# Reshaping a nanobody against an Acinetobacter immunity protein

The starting design is this nanobody: QVQLVESGGGLVQAGGSLRLSCAASGYIDDDSVRGWYRQAPGKERELVAGIIISNDMTYYADSVKGRFTISRDNAKNTVYLQMNSLKPEDTAVYYCAAKVLGFFYSKYWGQGTQVTVSS

Its target is an Acinetobacter contact-dependent growth inhibition immunity protein: MKHVNVYFNSQYIEVTAWNDGGCWLLNLDFEPIKLSTNVKNKILGESIQIALNAGKNMPPENVKNILFSPELDSLMTERDKKLMAEFGYKSKKTLFKPMRKVSITYINDTYKISPSHQDGLDYSFT

Backbone model:
Amino acid sequence: MKHVNVYFNSQYIEVTAWNDGGCWLLNLDFEPIKLSTNVKNKILGESIQIALNAGKNMPPENVKNILFSPELDSLMTERDKKLMAEFGYKSKKTLFKPMRKVSITYINDTYKISPSHQDGLDYSFT
Amino acid sequence: QVQLVESGGGLVQAGGSLRLSCAASGYIDDDSVRGWYRQAPGKERELVAGIIISNDMTYYADSVKGRFTISRDNAKNTVYLQMNSLKPEDTAVYYCAAKVLGFFYSKYWGQGTQVTVSS
Repeated sequence: MKHVNVYFNSQYIEVTAWNDGGCWLLNLDFEPIKLSTNVKNKILGESIQIALNAGKNMPPENVKNILFSPELDSLMTERDKKLMAEFGYKSKKTLFKPMRKVSITYINDTYKISPSHQDGLDYSFT
Repeated sequence: QVQLVESGGGLVQAGGSLRLSCAASGYIDDDSVRGWYRQAPGKERELVAGIIISNDMTYYADSVKGRFTISRDNAKNTVYLQMNSLKPEDTAVYYCAAKVLGFFYSKYWGQGTQVTVSS
């Protein structure tokens, strides 16, 4: 399976790639594609396809070693700092509150598109 | 704003059992990883067991394999650690943790619960 999350607010769209390890894991080797909110549909669709193609299949042992490693904690913390700096926000809450997500999953030659809504202030989507 | 609350710690004789619980409030179980860590006096905090909420894939430290079992109850947003065949070496403060791997990375810790295994 291949998976992409598209995050967006009134200012930008961010296309992220995810790896399949029996769960979805952010692909840290993929530089997220940042687009303007007025991007043409063709460019957005091409960006989503690039991110879908970047997804890797991960053996379960590698998933366990990554998810429970202290190195992941450091990498994800630095990623969050870069996101805050790149978009000029001073707090995660200010950046996250207007943020929306659409998930795209490709399985069995079918695209499944799932919109999400923010669920409180815990930085999650449903 | 996620809060984690541990319970179930205490004093037990070697060979005994305890069950730790970690309830989460305000937490949505999406792209999350829950775990138990422990810290003995004079030692660094170590990962004991972990569970990936989306698929129930589990991890155990070698020192606890076959004796400890991590599990969850999604309806209660609670993670458990069943600790069997306890040894004095298992004496530590046990902390539950949650990692949320969404748009932002978030890591939350409980306050800890003492487990003491007497010989």

Numbering runs sequentially along each chain, without an antibody scheme. The binder's CDR1 and CDR2 loops cover helical target residues Leu67 and Phe68. In CDR3, Phe103 and Phe104 lie against target Leu83 and Phe96, while Lys99, Tyr105 and Lys107 engage target Asp73.

All structures and outcomes are computed, so experiments might disagree.

## Round 1

Is Asp31Asn + Val33Thr + Phe104Arg enhancing, neutral or detrimental for predicted affinity?

Prediction: Enhancing; this becomes the running best. In CDR1, Asn31 gains a hydrogen bond to the backbone of target Trp24, and Thr33 keeps valine's partners. Arg104 touches less of the target than phenylalanine does. The new bond may help, but no substitution is tested alone.

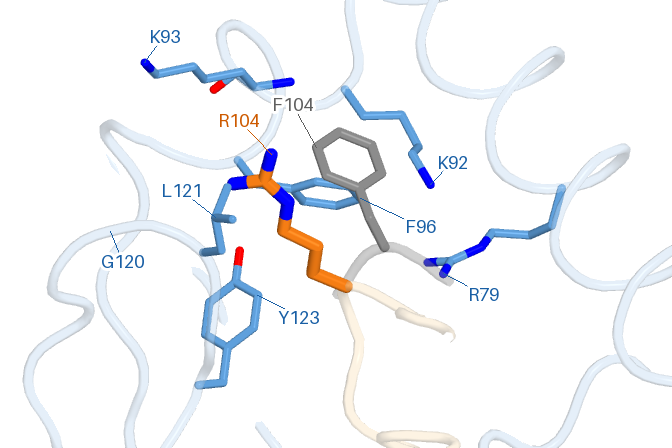
Phe104Arg near target Phe96 and Tyr123, with the old side chain gray, the new orange and target residues blue. Here and below, any dashes link polar atoms that lie close in one sampled model; only those that persist from model to model count as bonds in the text.

## Round 2

With Asn55Asp + Gly102Leu + Phe103Tyr, would the modelled binder hold on more firmly?

Prediction: No, far less firmly. The pose shifts, Asp55 leaves target Gly22, and Leu102 meets target Lys101. Of phenylalanine's broad contacts, Tyr103 retains only target Phe96. Added bulk or polarity may unseat CDR3.

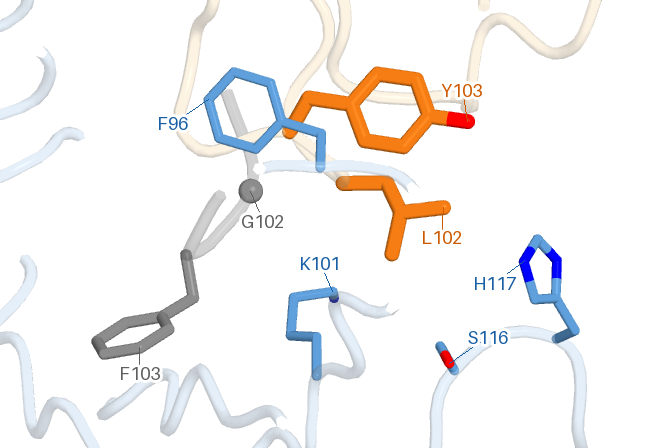
Phe103Tyr + Gly102Leu near target Phe96 and Lys101, with the old binder overlaid on the new pose.

## Round 3

Does Arg34Phe + Tyr105Val compromise predicted recognition?

Prediction: Yes, severely. CDR1 position 34 only grazes the target either way. Val105 cannot reproduce tyrosine's hydrogen bond to target Asp73, a plausible cost, and the binder shifts.

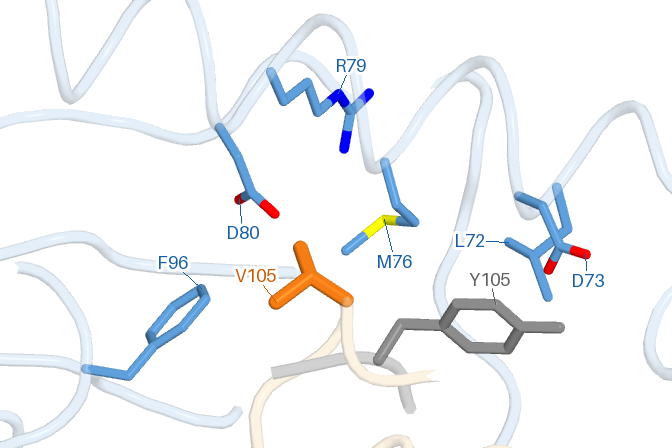
Tyr105Val near target Asp73 and Met76.

## Round 4

How does Ser54Thr + Phe103Ile + Tyr108Glu affect computed affinity?

Prediction: It is strongly detrimental. Thr54 loses serine's hydrogen bond to target Gly22, and position 108 stays outside the interface. Ile103 retains only target Tyr7, suggesting that a branched side chain cannot replace the broad ring.

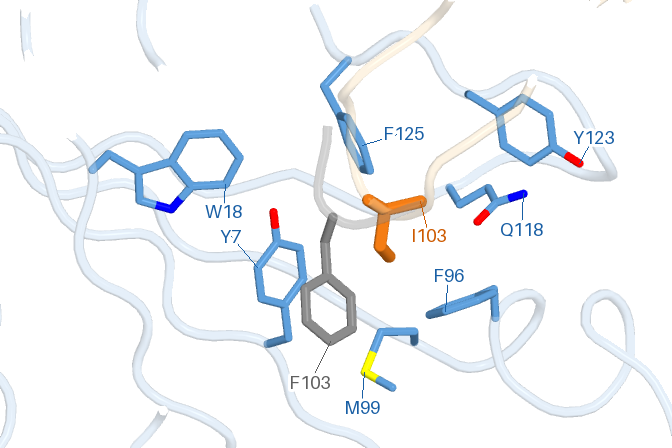
Phe103Ile near target Tyr7 and Phe96.

## Round 5

Would Tyr27Lys + Asp29Lys give a firmer predicted hold?

Prediction: No, a looser one. In CDR1, Lys27 brushes target Asp122, and Lys29 rests against target Asp122, Ser124 and Phe125. Neither forms a salt bridge, and packing lost by binder Asn31 and Phe103 may outweigh the gains.

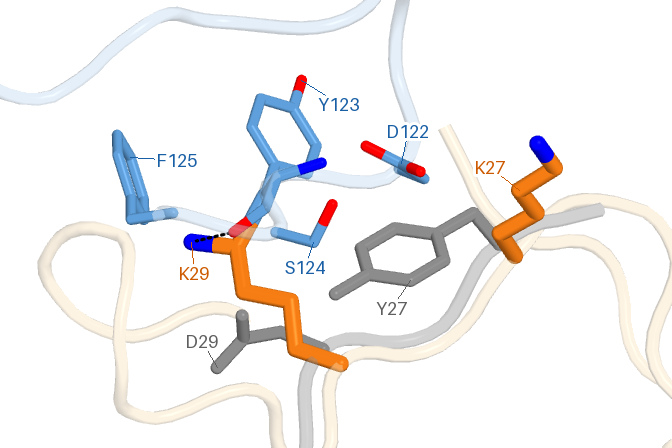
Asp29Lys + Tyr27Lys near target Asp122 and Phe125.

## Round 6

Is Leu101Val + Tyr105Arg expected to compromise recognition?

Prediction: Yes, recognition suffers. The shorter Val101 loses target Cys23. Arg105 forms salt bridges with target Asp73 and Asp80 but gives up the ring's packing, while binder Lys99 loses its hydrogen bonds. Matching charges appears insufficient.

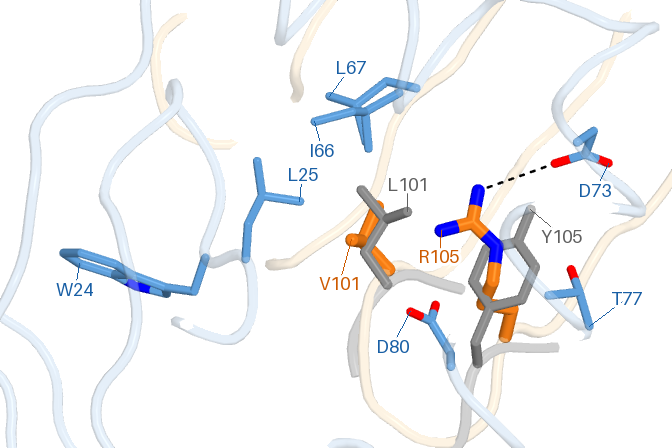
Tyr105Arg + Leu101Val near target Leu67, Asp73 and Asp80.

## Round 7

Is Ile51Gly + Lys99Leu enhancing, neutral or detrimental for modelled affinity?

Prediction: Strongly detrimental. Nonpolar Leu99 forfeits the salt bridge to target Asp73 and hydrogen bonds to the target backbone at Leu67 and Ser69, and the pose moves. Position 51 hardly meets the target, though glycine could loosen CDR2.

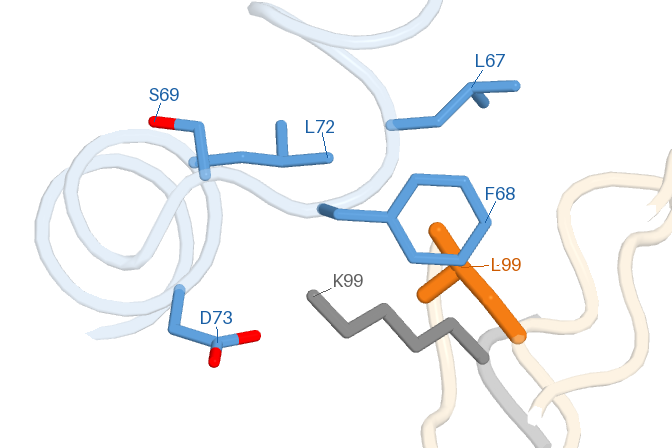
Lys99Leu near target Leu67, Ser69 and Asp73.

## Round 8

With Tyr27Arg + Asn31Ile + Arg104Leu, would the predicted grip tighten?

Prediction: No, it stays about the same. Arg27 pairs with target Asp119 and Asp122, and Leu104 adds packing against target Asp80 and Lys92. Ile31, lacking an amide side chain, lets go of target Trp24. Gains and losses may cancel.

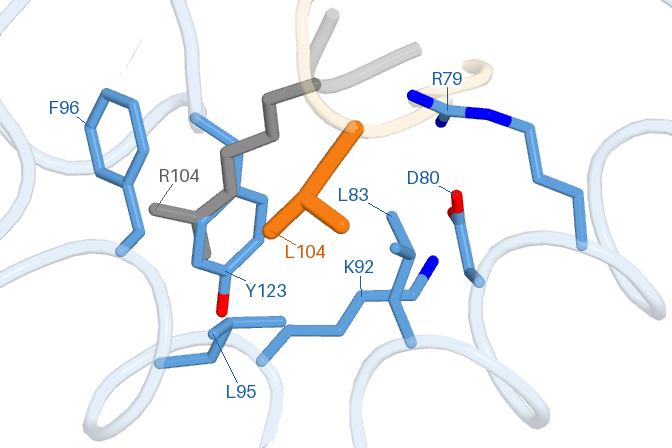
Arg104Leu near target Asp80, Lys92 and Phe96.

## Round 9

Does Asn31His + Phe103Ile + Tyr105Ser compromise computed recognition?

Prediction: Yes, it weakens. In a shifted pose, His31 and Ser105 hydrogen-bond to target His3 and Asp80, respectively. However, Ile103 loses target Phe96 and Ser105 loses target Leu72 and Asp73, again suggesting that the CDR3 rings matter.

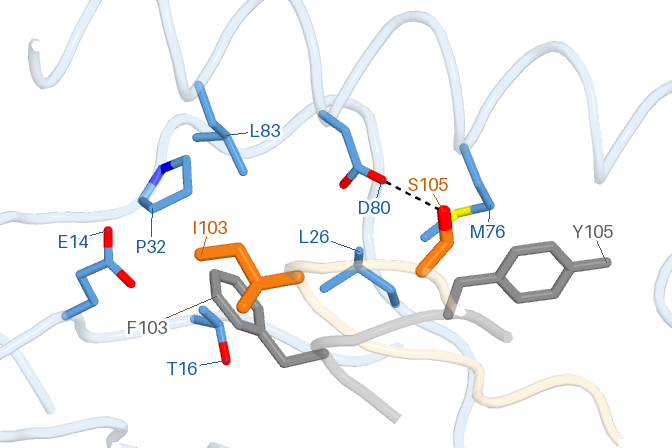
Phe103Ile + Tyr105Ser near target Glu14, Met76 and Asp80.

## Round 10

What effect does Asp29Leu + Asn31Glu have on predicted affinity?

Prediction: A roughly neutral one. Glu31 releases target Trp24. As the binder resettles, Leu29 lies against target Lys101 and binder Asp30 forms a salt bridge with that lysine, perhaps compensating.

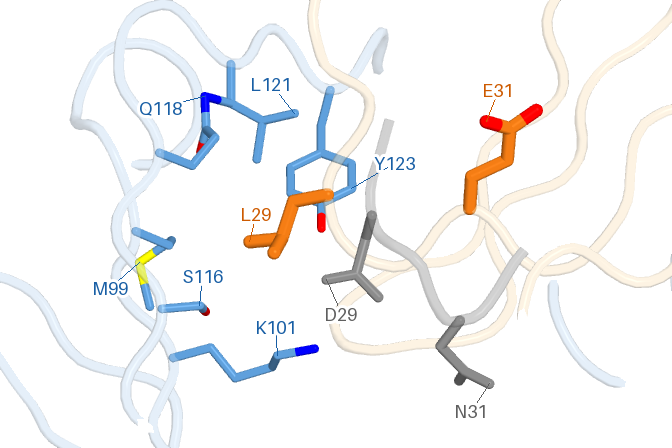
Asp29Leu + Asn31Glu near target Met99 and Lys101, with the old binder overlaid on the new pose.

## Round 11

Would Leu101Ile + Tyr105Lys make the modelled hold firmer?

Prediction: No, less firm. Ile101 keeps leucine's partners despite a changed pose. Lys105 retains only target Met76 and, although positive, does not pair with target Asp73. Losing tyrosine seems the likelier cause.

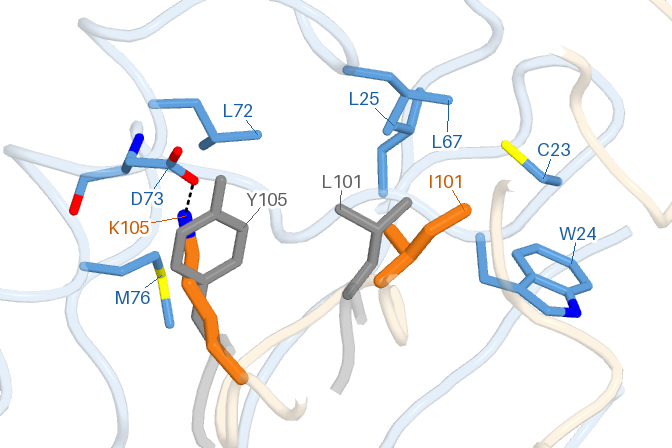
Tyr105Lys + Leu101Ile near target Leu67, Asp73 and Met76.

## Round 12

Does Ser54Phe + Leu101Trp compromise predicted recognition?

Prediction: No, it is essentially unaffected. Phe54 trades a hydrogen bond for packing, and Trp101 reaches target Trp18, Leu26, Leu72 and Met76. The binder moves and sheds other contacts, so the extra bulk seems tolerated without net benefit.

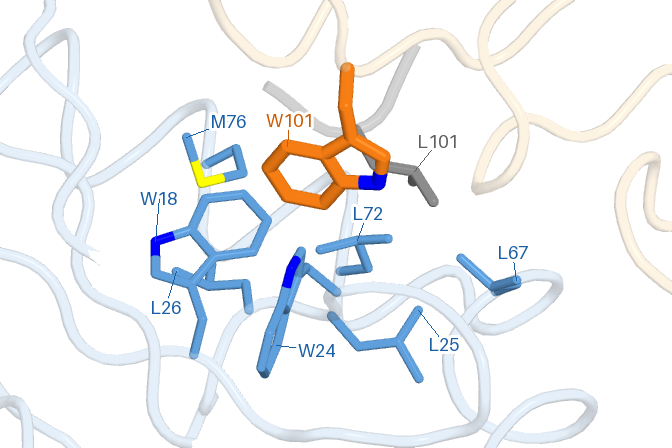
Leu101Trp near target Trp18, Leu26 and Met76.

## Round 13

Is Ser54Ala + Ser106Thr enhancing, neutral or detrimental for computed affinity?

Prediction: Enhancing; both join the running best. In CDR2, Ala54 exchanges the hydrogen bond to target Gly22 for nonpolar contact with target Cys23. Thr106 only skims target Phe96. The benefit may be indirect: in the shifted pose, binder Gly102 hydrogen-bonds to target Tyr7, and binder Arg104 pairs with target Glu14 and Asp80.

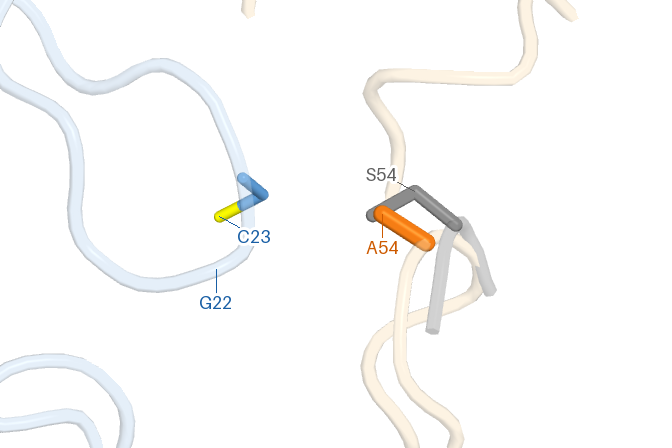
Ser54Ala near target Gly22 and Cys23.

## Round 14

With Asn31Asp + Thr33Val, would the modelled binder hold on more firmly?

Prediction: No, less firmly. Both restore starting residues. Val33 adds contact with target Leu67, but Asp31 loses the bond to the backbone of target Trp24. Asparagine's amide can donate a hydrogen bond whereas charged aspartate cannot, which may explain the decline.

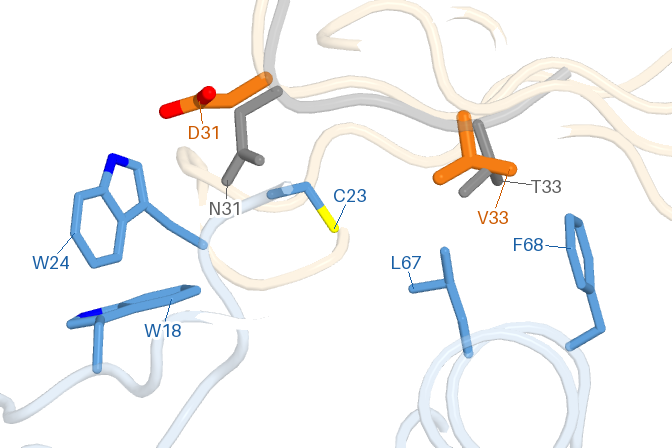
Thr33Val + Asn31Asp near target Trp24, Leu67 and Phe68.

## Round 15

Is Asp30Ser + Arg104Gln expected to compromise recognition?

Prediction: No, recognition improves, giving a new running best. Position 30 has no stable contact either way. Gln104 stays against target Phe96, shedding arginine's salt bridges but also its charge repulsion with target Arg79. The pose adjusts and binder Asp29 pairs with target Lys101. Either the relief or the new pairing could contribute.

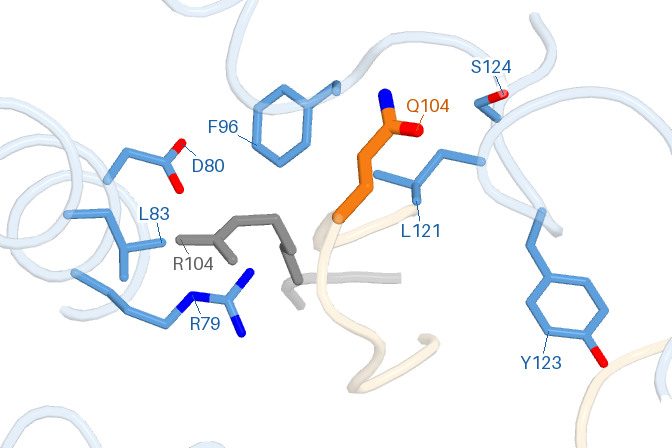
Arg104Gln near target Arg79, Asp80 and Phe96.

## Round 16

How does Val100Asp + Tyr105Phe + Lys107Asp affect predicted affinity?

Prediction: It is detrimental. Asp100 makes no lasting contact. Phe105 still lies against target Leu72 and Met76 but lacks the hydroxyl that bonds to target Asp73. Asp107 replaces a salt bridge to that same acid with likely repulsion.

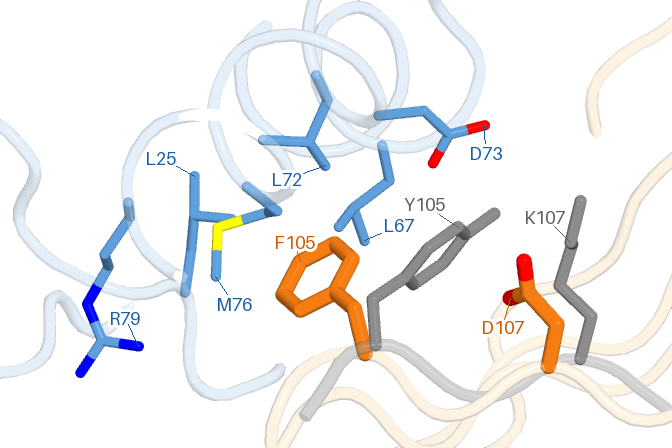
Tyr105Phe + Lys107Asp near target Leu72, Asp73 and Met76.

## What does this target want from a binder?

The overall best comes from round 15 and is predicted to bind far better than the start. It carries Asp30Ser + Asp31Asn + Val33Thr + Ser54Ala + Phe104Gln + Ser106Thr.

Its sequence is: QVQLVESGGGLVQAGGSLRLSCAASGYIDSNSTRGWYRQAPGKERELVAGIIIANDMTYYADSVKGRFTISRDNAKNTVYLQMNSLKPEDTAVYYCAAKVLGFQYTKYWGQGTQVTVSS

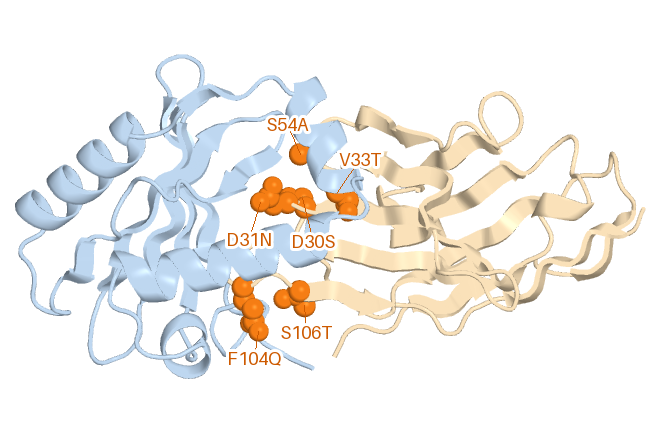
The final complex, with the target pale blue, the binder pale orange and side chains that differ from the start as orange spheres.

Because substitutions come in groups, preferences at single positions are inferences. The predictions favor a CDR3 with Phe103 against the hydrophobic surface around target Tyr7, and Tyr105 offering both a ring for target Leu72 and Met76 and a hydroxyl for target Asp73. Positive Lys99 and Lys107 on the binder complement that acid.

They also favor the amide of binder Asn31 at target Trp24, small Ala54 against target Cys23 and neutral Gln104 beside target Phe96. Binder Thr33, Leu47, Ile52 and Tyr59 cover target Phe68, though the last three are never varied.

The changes to avoid are replacing binder Phe103 or Tyr105 and removing positive charge near target Asp73. Extra salt bridges or bulk do not reliably raise predicted affinity.